# Side-chain changes in a minibinder against an anti-sigma factor antagonist

The target was an anti-sigma factor antagonist from Nocardiopsaceae. Its binding site was largely helical, with hydrophobic side chains lying among serines, threonines and several basic residues.

Target sequence: MPDLTIVSTLHDTGRVLALNGEIDMATEHRFQDAVTEALTTQPYGRVVLDCSDLRFIDSSGLRVLIRAHKTAREQQAVLAIAAPIHRVLQTLRVTSLDTRIPVFTTVTEALSAPQMR

Starting binder, 67 residues: HKLTDKEMLEKTKKDFKEAINSSESLKIVIRTLFSYAFNNDVKDEGIDVFLNQLMKQYFYVVALEAQ

All structures here were computed rather than measured, so every effect on binding is a prediction.

In the starting design, binder helix 2 laid F34 and F38 against the target patch around L62, I66 and L97, while K27, I30 and R31 met the target stretch from R93 to S96. Binder helix 3 placed D48, L51 and N52 around target S59. Each variant was made from the running best, initially this design, and compared with it.

## M55→L

The M55→L change in binder helix 3 was predicted to boost binding. Methionine had rested against target L62, whereas leucine only grazed target V94 and T95. Elsewhere, the backbone of binder F38 gained a hydrogen bond to target K70. Leucine is less flexible and favors helices, so it may have steadied this region, although the contacts gave no clear explanation. L55 was carried forward.

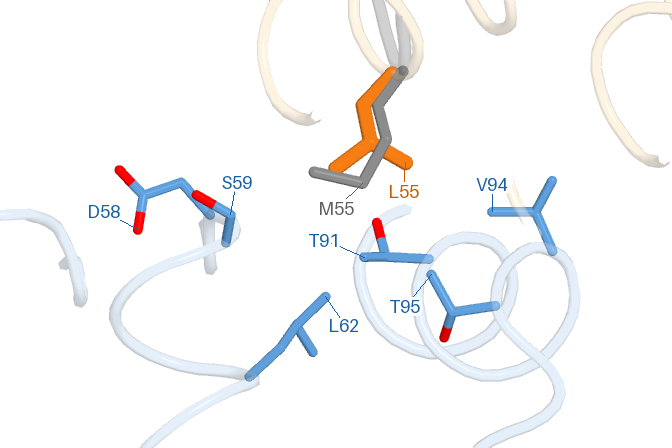
M55→L near target L62, V94 and T95, with the old side chain gray, the new one orange and target residues blue. Only one of the repeated predictions is pictured each time, with dashes for its possible hydrogen bonds; the text goes by what most predictions agree on, which may be fewer bonds.

## V42→W and D48→F

A variant combining V42→W in a binder loop with D48→F in helix 3 was predicted to bind better. F48 gave up aspartate's salt bridge to target R63 but packed against R63 and S59, while binder E45 took over the charge pairing. An aromatic ring can lie along an arginine side chain, which may have suited this spot. W42 lost valine's backbone hydrogen bond to R63 and made only glancing contact. Both changes were kept.

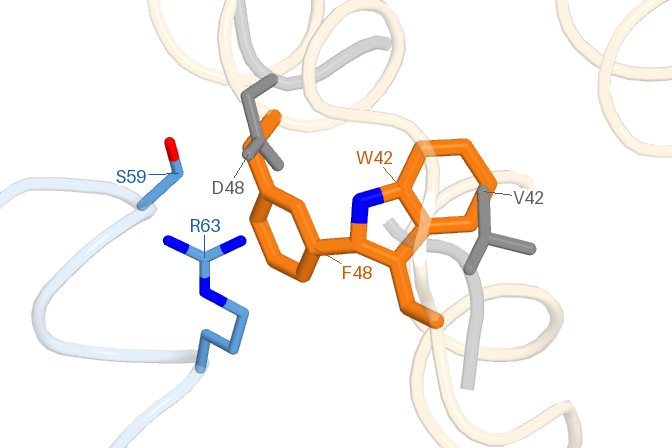
D48→F and V42→W with target S59 and R63.

## K27→L and R31→Y

Together, K27→L and R31→Y in binder helix 2 were predicted to diminish binding sharply. L27 still touched target V94, as lysine had. R31 had hydrogen-bonded to target S96 and the backbone of R93 and V94, but tyrosine merely leaned on S96, and binder I30 lost its contact with V94. Arginine can donate hydrogen bonds in several directions, and losing that network was the likeliest cause. Neither change was kept.

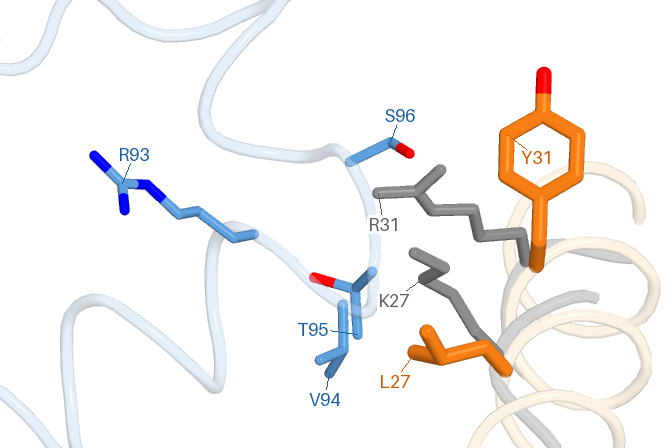
R31→Y and K27→L beside target R93, V94, T95 and S96.

## R31→W and F34→Y

With R31→W and F34→Y in helix 2, the binder was predicted to bind worse. W31 made a backbone-to-backbone hydrogen bond with target V94 but lacked arginine's wider network. Y34 bonded to target S59 while losing phenylalanine's contacts with I66 and L97; binder F48 lost its hydrogen bond to S59, and L51 its packing there. New bonds to target S96 and R100 apparently did not compensate, and the running best stood.

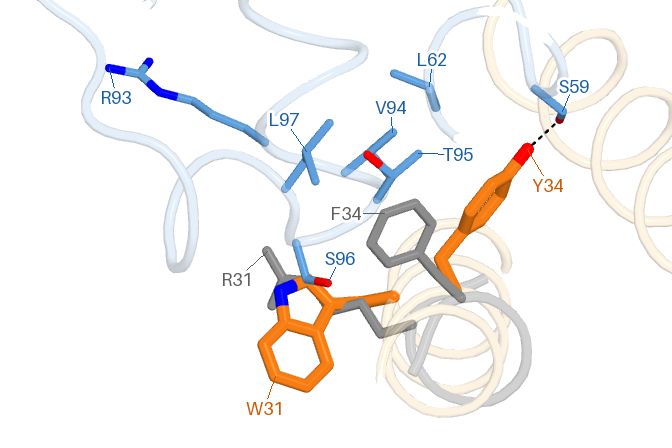
F34→Y and R31→W with target S59, L62 and the stretch from R93 to L97.

## W42→V

Restoring the binder's loop valine through W42→V was predicted to boost binding. Tryptophan had brushed target R63 and R67, and valine made no lasting contact. Binder F48 now reached target I66, although the salt bridge from binder E45 to R63 disappeared. This variant became the running best. It differed from the M55→L variant only by D48→F, which identified phenylalanine as the useful member of the earlier pair.

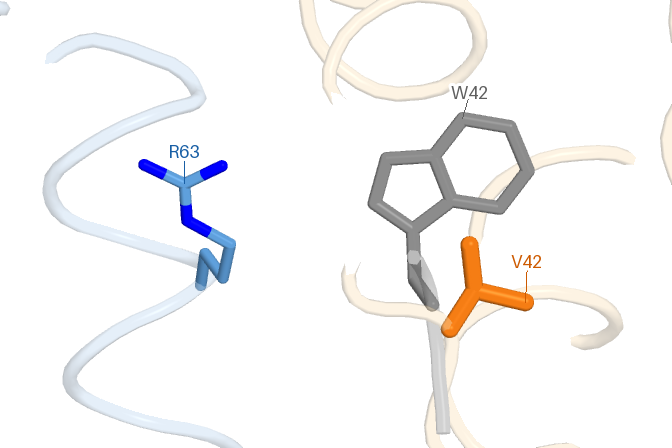
W42→V near target R63.

## K27→Y and N52→Q

Pairing K27→Y in binder helix 2 with N52→Q in helix 3 left predicted binding about the same. Tyrosine preserved the packing on target V94. The longer glutamine lost some of asparagine's hydrogen bonds but still touched target D58 and bonded to the backbone of S59, which may have been sufficient. The pair was not adopted.

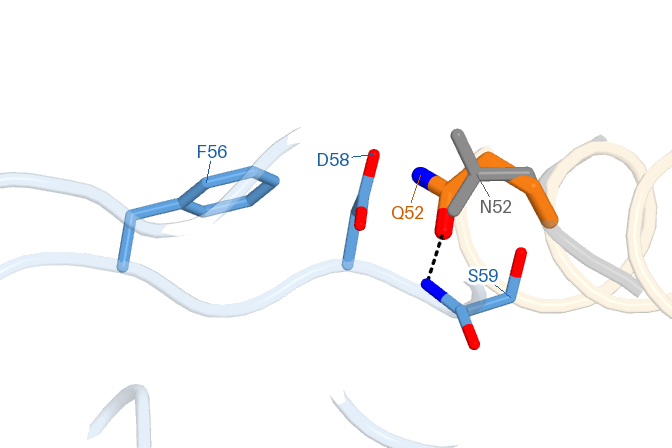
N52→Q beside target F56, D58 and S59.

## F34→Y and F59→Y

The variant with F34→Y in binder helix 2 and F59→Y in helix 3 was predicted to bind far worse. Y59 left target R87 and hydrogen-bonded to T91. Y34 again bonded to target S59 and lost L97, and again binder F48 lost its bond to S59 and L51 its packing. The recurrence suggested that the Y34 hydroxyl competed with helix 3 for that serine, though F34→Y was never tested alone. Both changes were dropped.

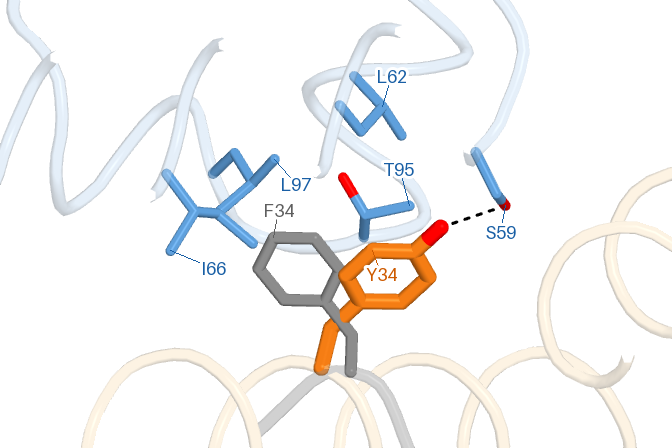
F34→Y among target S59, L62, I66, T95 and L97.

## S25→K

Predicted binding was essentially unchanged by S25→K in binder helix 2. Neither serine nor lysine engaged the target steadily, so the added charge presumably had no partner there. The running best retained serine.

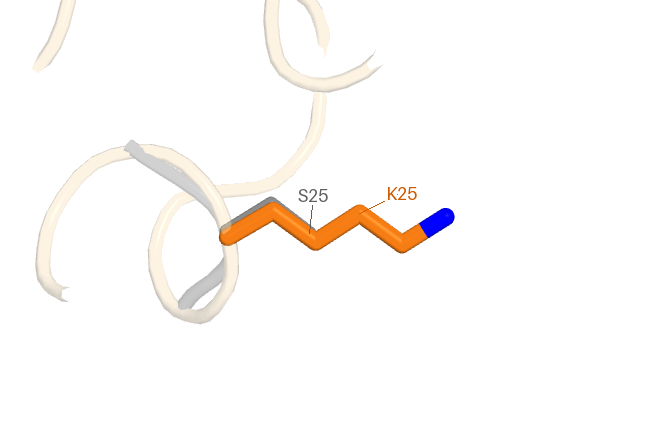
S25→K, with no target residue close enough to be drawn.

## F38→W and F50→L

Introducing F38→W in binder helix 2 and F50→L in helix 3 was predicted to boost binding. Tryptophan kept phenylalanine's contacts with target I66, H69 and R100, gave up K70, and added L97 and I101. Its larger ring plausibly covered more of the hydrophobic patch. Position 50 stayed off the interface, but an effect within the binder could not be excluded. Both changes entered the running best.

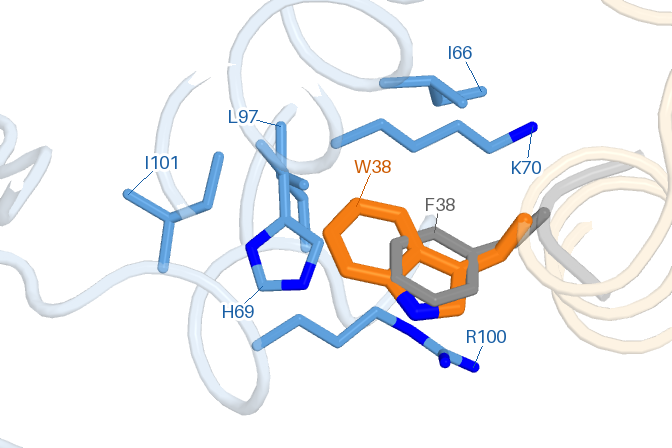
F38→W with target I66, H69, K70, L97, R100 and I101.

## D41→S

The binder loop change D41→S made little difference to predicted binding. In the running best, aspartate had no stable target partner, and serine only skimmed target K70, so little was lost or gained. D41 stayed.

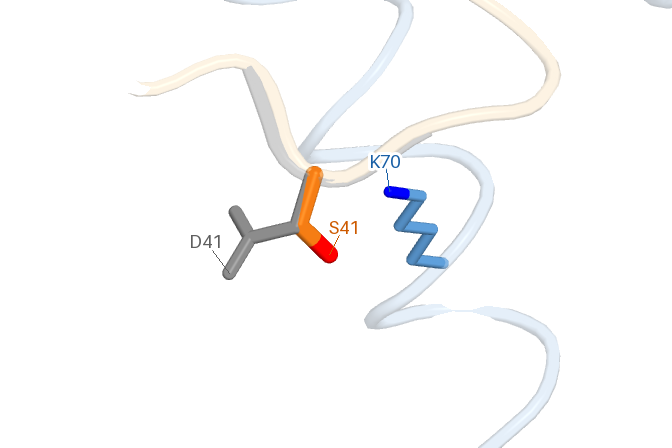
D41→S near target K70.

## S35→A and K56→P

Combining S35→A in binder helix 2 with K56→P in helix 3 was predicted to diminish binding greatly. Direct contacts explained little: position 35 scarcely reached target R100 before or after, and position 56 had no steady partner. Proline lacks the backbone amide hydrogen that a helix needs, so it may have distorted helix 3, consistent with binder L51 leaving target S59. The variant was set aside.

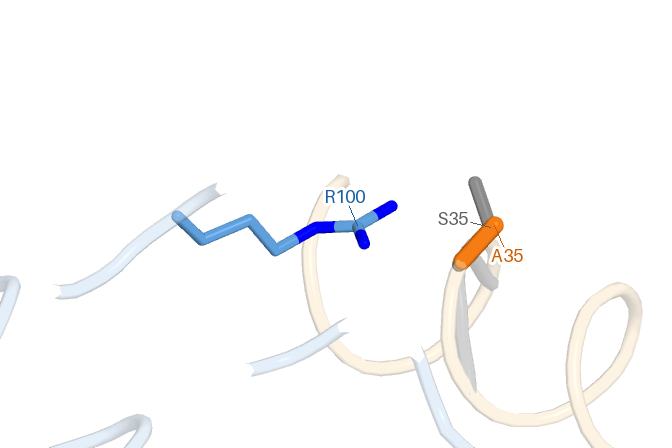
S35→A near target R100.

## K27→Y and A37→W

A binder carrying K27→Y and A37→W in helix 2 was predicted to bind worse. Y27 kept the contact with target V94. Alanine had hardly reached target I66, whereas tryptophan pressed against S59, R63 and I66. However, binder R31 lost its hydrogen bonds to target V94 and S96 and its packing on T95. Since K27→Y had appeared in a neutral variant, the added bulk at 37 was the likelier cause, perhaps by shifting the helix. Neither change was retained.

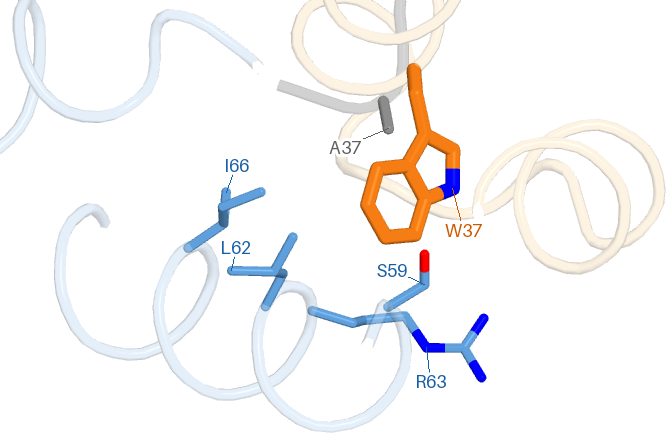
A37→W with target S59, L62, R63 and I66.

## F59→T

After F59→T in helix 3, the binder was predicted to bind about as well as before. Threonine lost the ring's packing against target R87 and Q90, suggesting that those contacts contributed little. The running best kept F59.

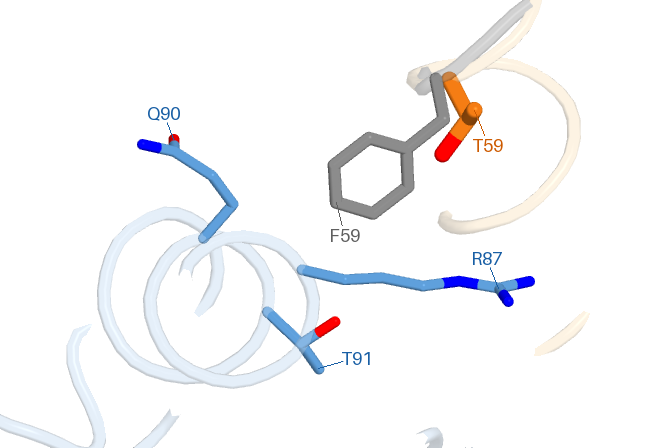
F59→T near target R87, Q90 and T91.

## F34→V

The F34→V change in binder helix 2 left predicted binding roughly level. Valine held on to target T95 and L97 but no longer reached L62, I66 or R100. New backbone hydrogen bonds from binder A37 and N40 to target K70 may have offset the loss. Unlike tyrosine, valine also brought no hydroxyl to compete for target S59. F34 was retained.

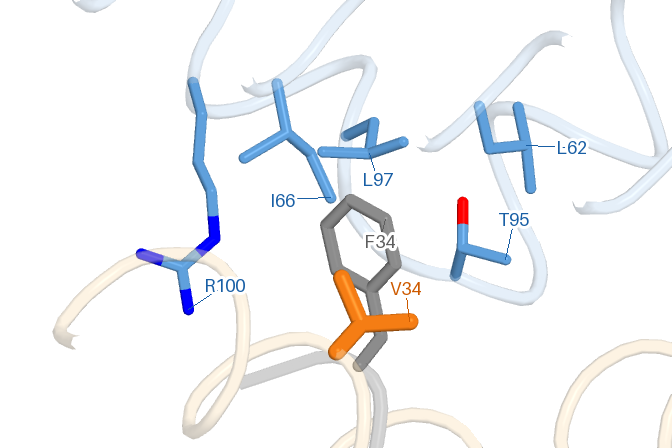
F34→V among target L62, I66, T95, L97 and R100.

## I30→M and F48→D

Making I30→M in binder helix 2 alongside F48→D in helix 3 was predicted to diminish binding severely. Methionine kept target V94 but lost T95. Aspartate restored the salt bridge to target R63 at the cost of the ring's packing on S59, R63 and I66, and binder F34 slipped off target I66 and L97. This agreed with the earlier preference for F48, although I30→M may have shared responsibility. The pair was discarded.

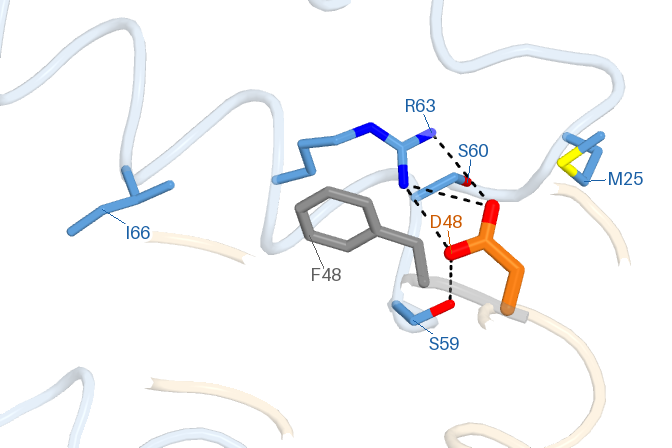
F48→D with target M25, S59, S60, R63 and I66.

## Y58→L

The variant with Y58→L in binder helix 3 was predicted to bind worse. Leucine still touched target V94, but binder I30 no longer did, and new polar contacts with target K70 and R100 did not make up the difference. The larger tyrosine may have helped organize the packing around V94. Y58 remained.

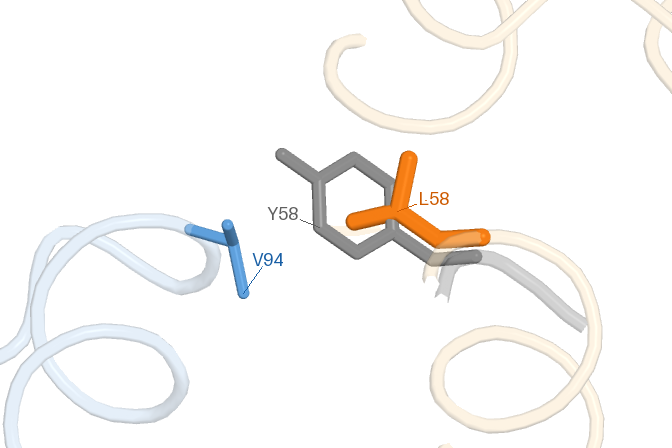
Y58→L beside target V94.

## The overall best and what this target wants

The overall best carried F38→W, D48→F, F50→L and M55→L. It was predicted to bind far better than the start, and its interface was modelled with confidence.

Final sequence: HKLTDKEMLEKTKKDFKEAINSSESLKIVIRTLFSYAWNNDVKDEGIFVLLNQLLKQYFYVVALEAQ

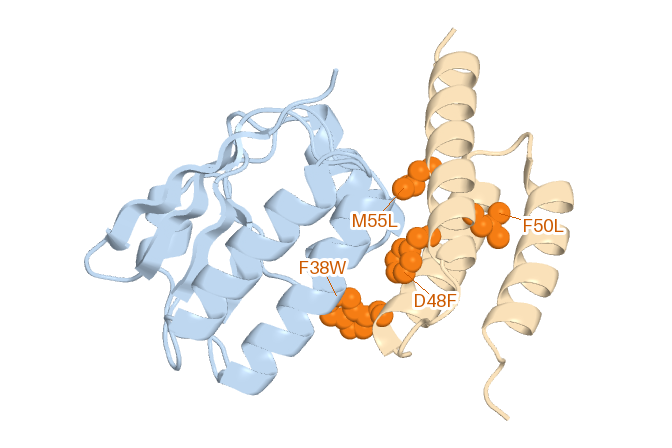
The whole final complex, with the target pale blue, the binder pale orange and side chains that differ from the start as orange spheres.

The predictions favored hydrophobic coverage around target I66 and L97. Binder position 48 did better with phenylalanine than with aspartate, despite the nearby target R63. Tryptophan at 38 was favored in company with L50, and position 34 accepted either phenylalanine or valine. Along target R93 to S96, the models favored a hydrogen-bonding arginine at binder position 31, with I30 and Y58 packed around target V94. Binder L51 and N52 joined F48 at target S59, and leucine was preferred to methionine at 55.

Binder positions 25 and 41 tolerated the changes tried, and 59 accepted threonine. The predictions disfavored tryptophan at 42 and leucine at 58. On evidence from paired changes only, they also argued against aromatics at 31, tyrosine at 34, tryptophan at 37 and proline in helix 3. New contacts tended not to improve predicted binding when they came at the expense of those already made with target S59 and V94.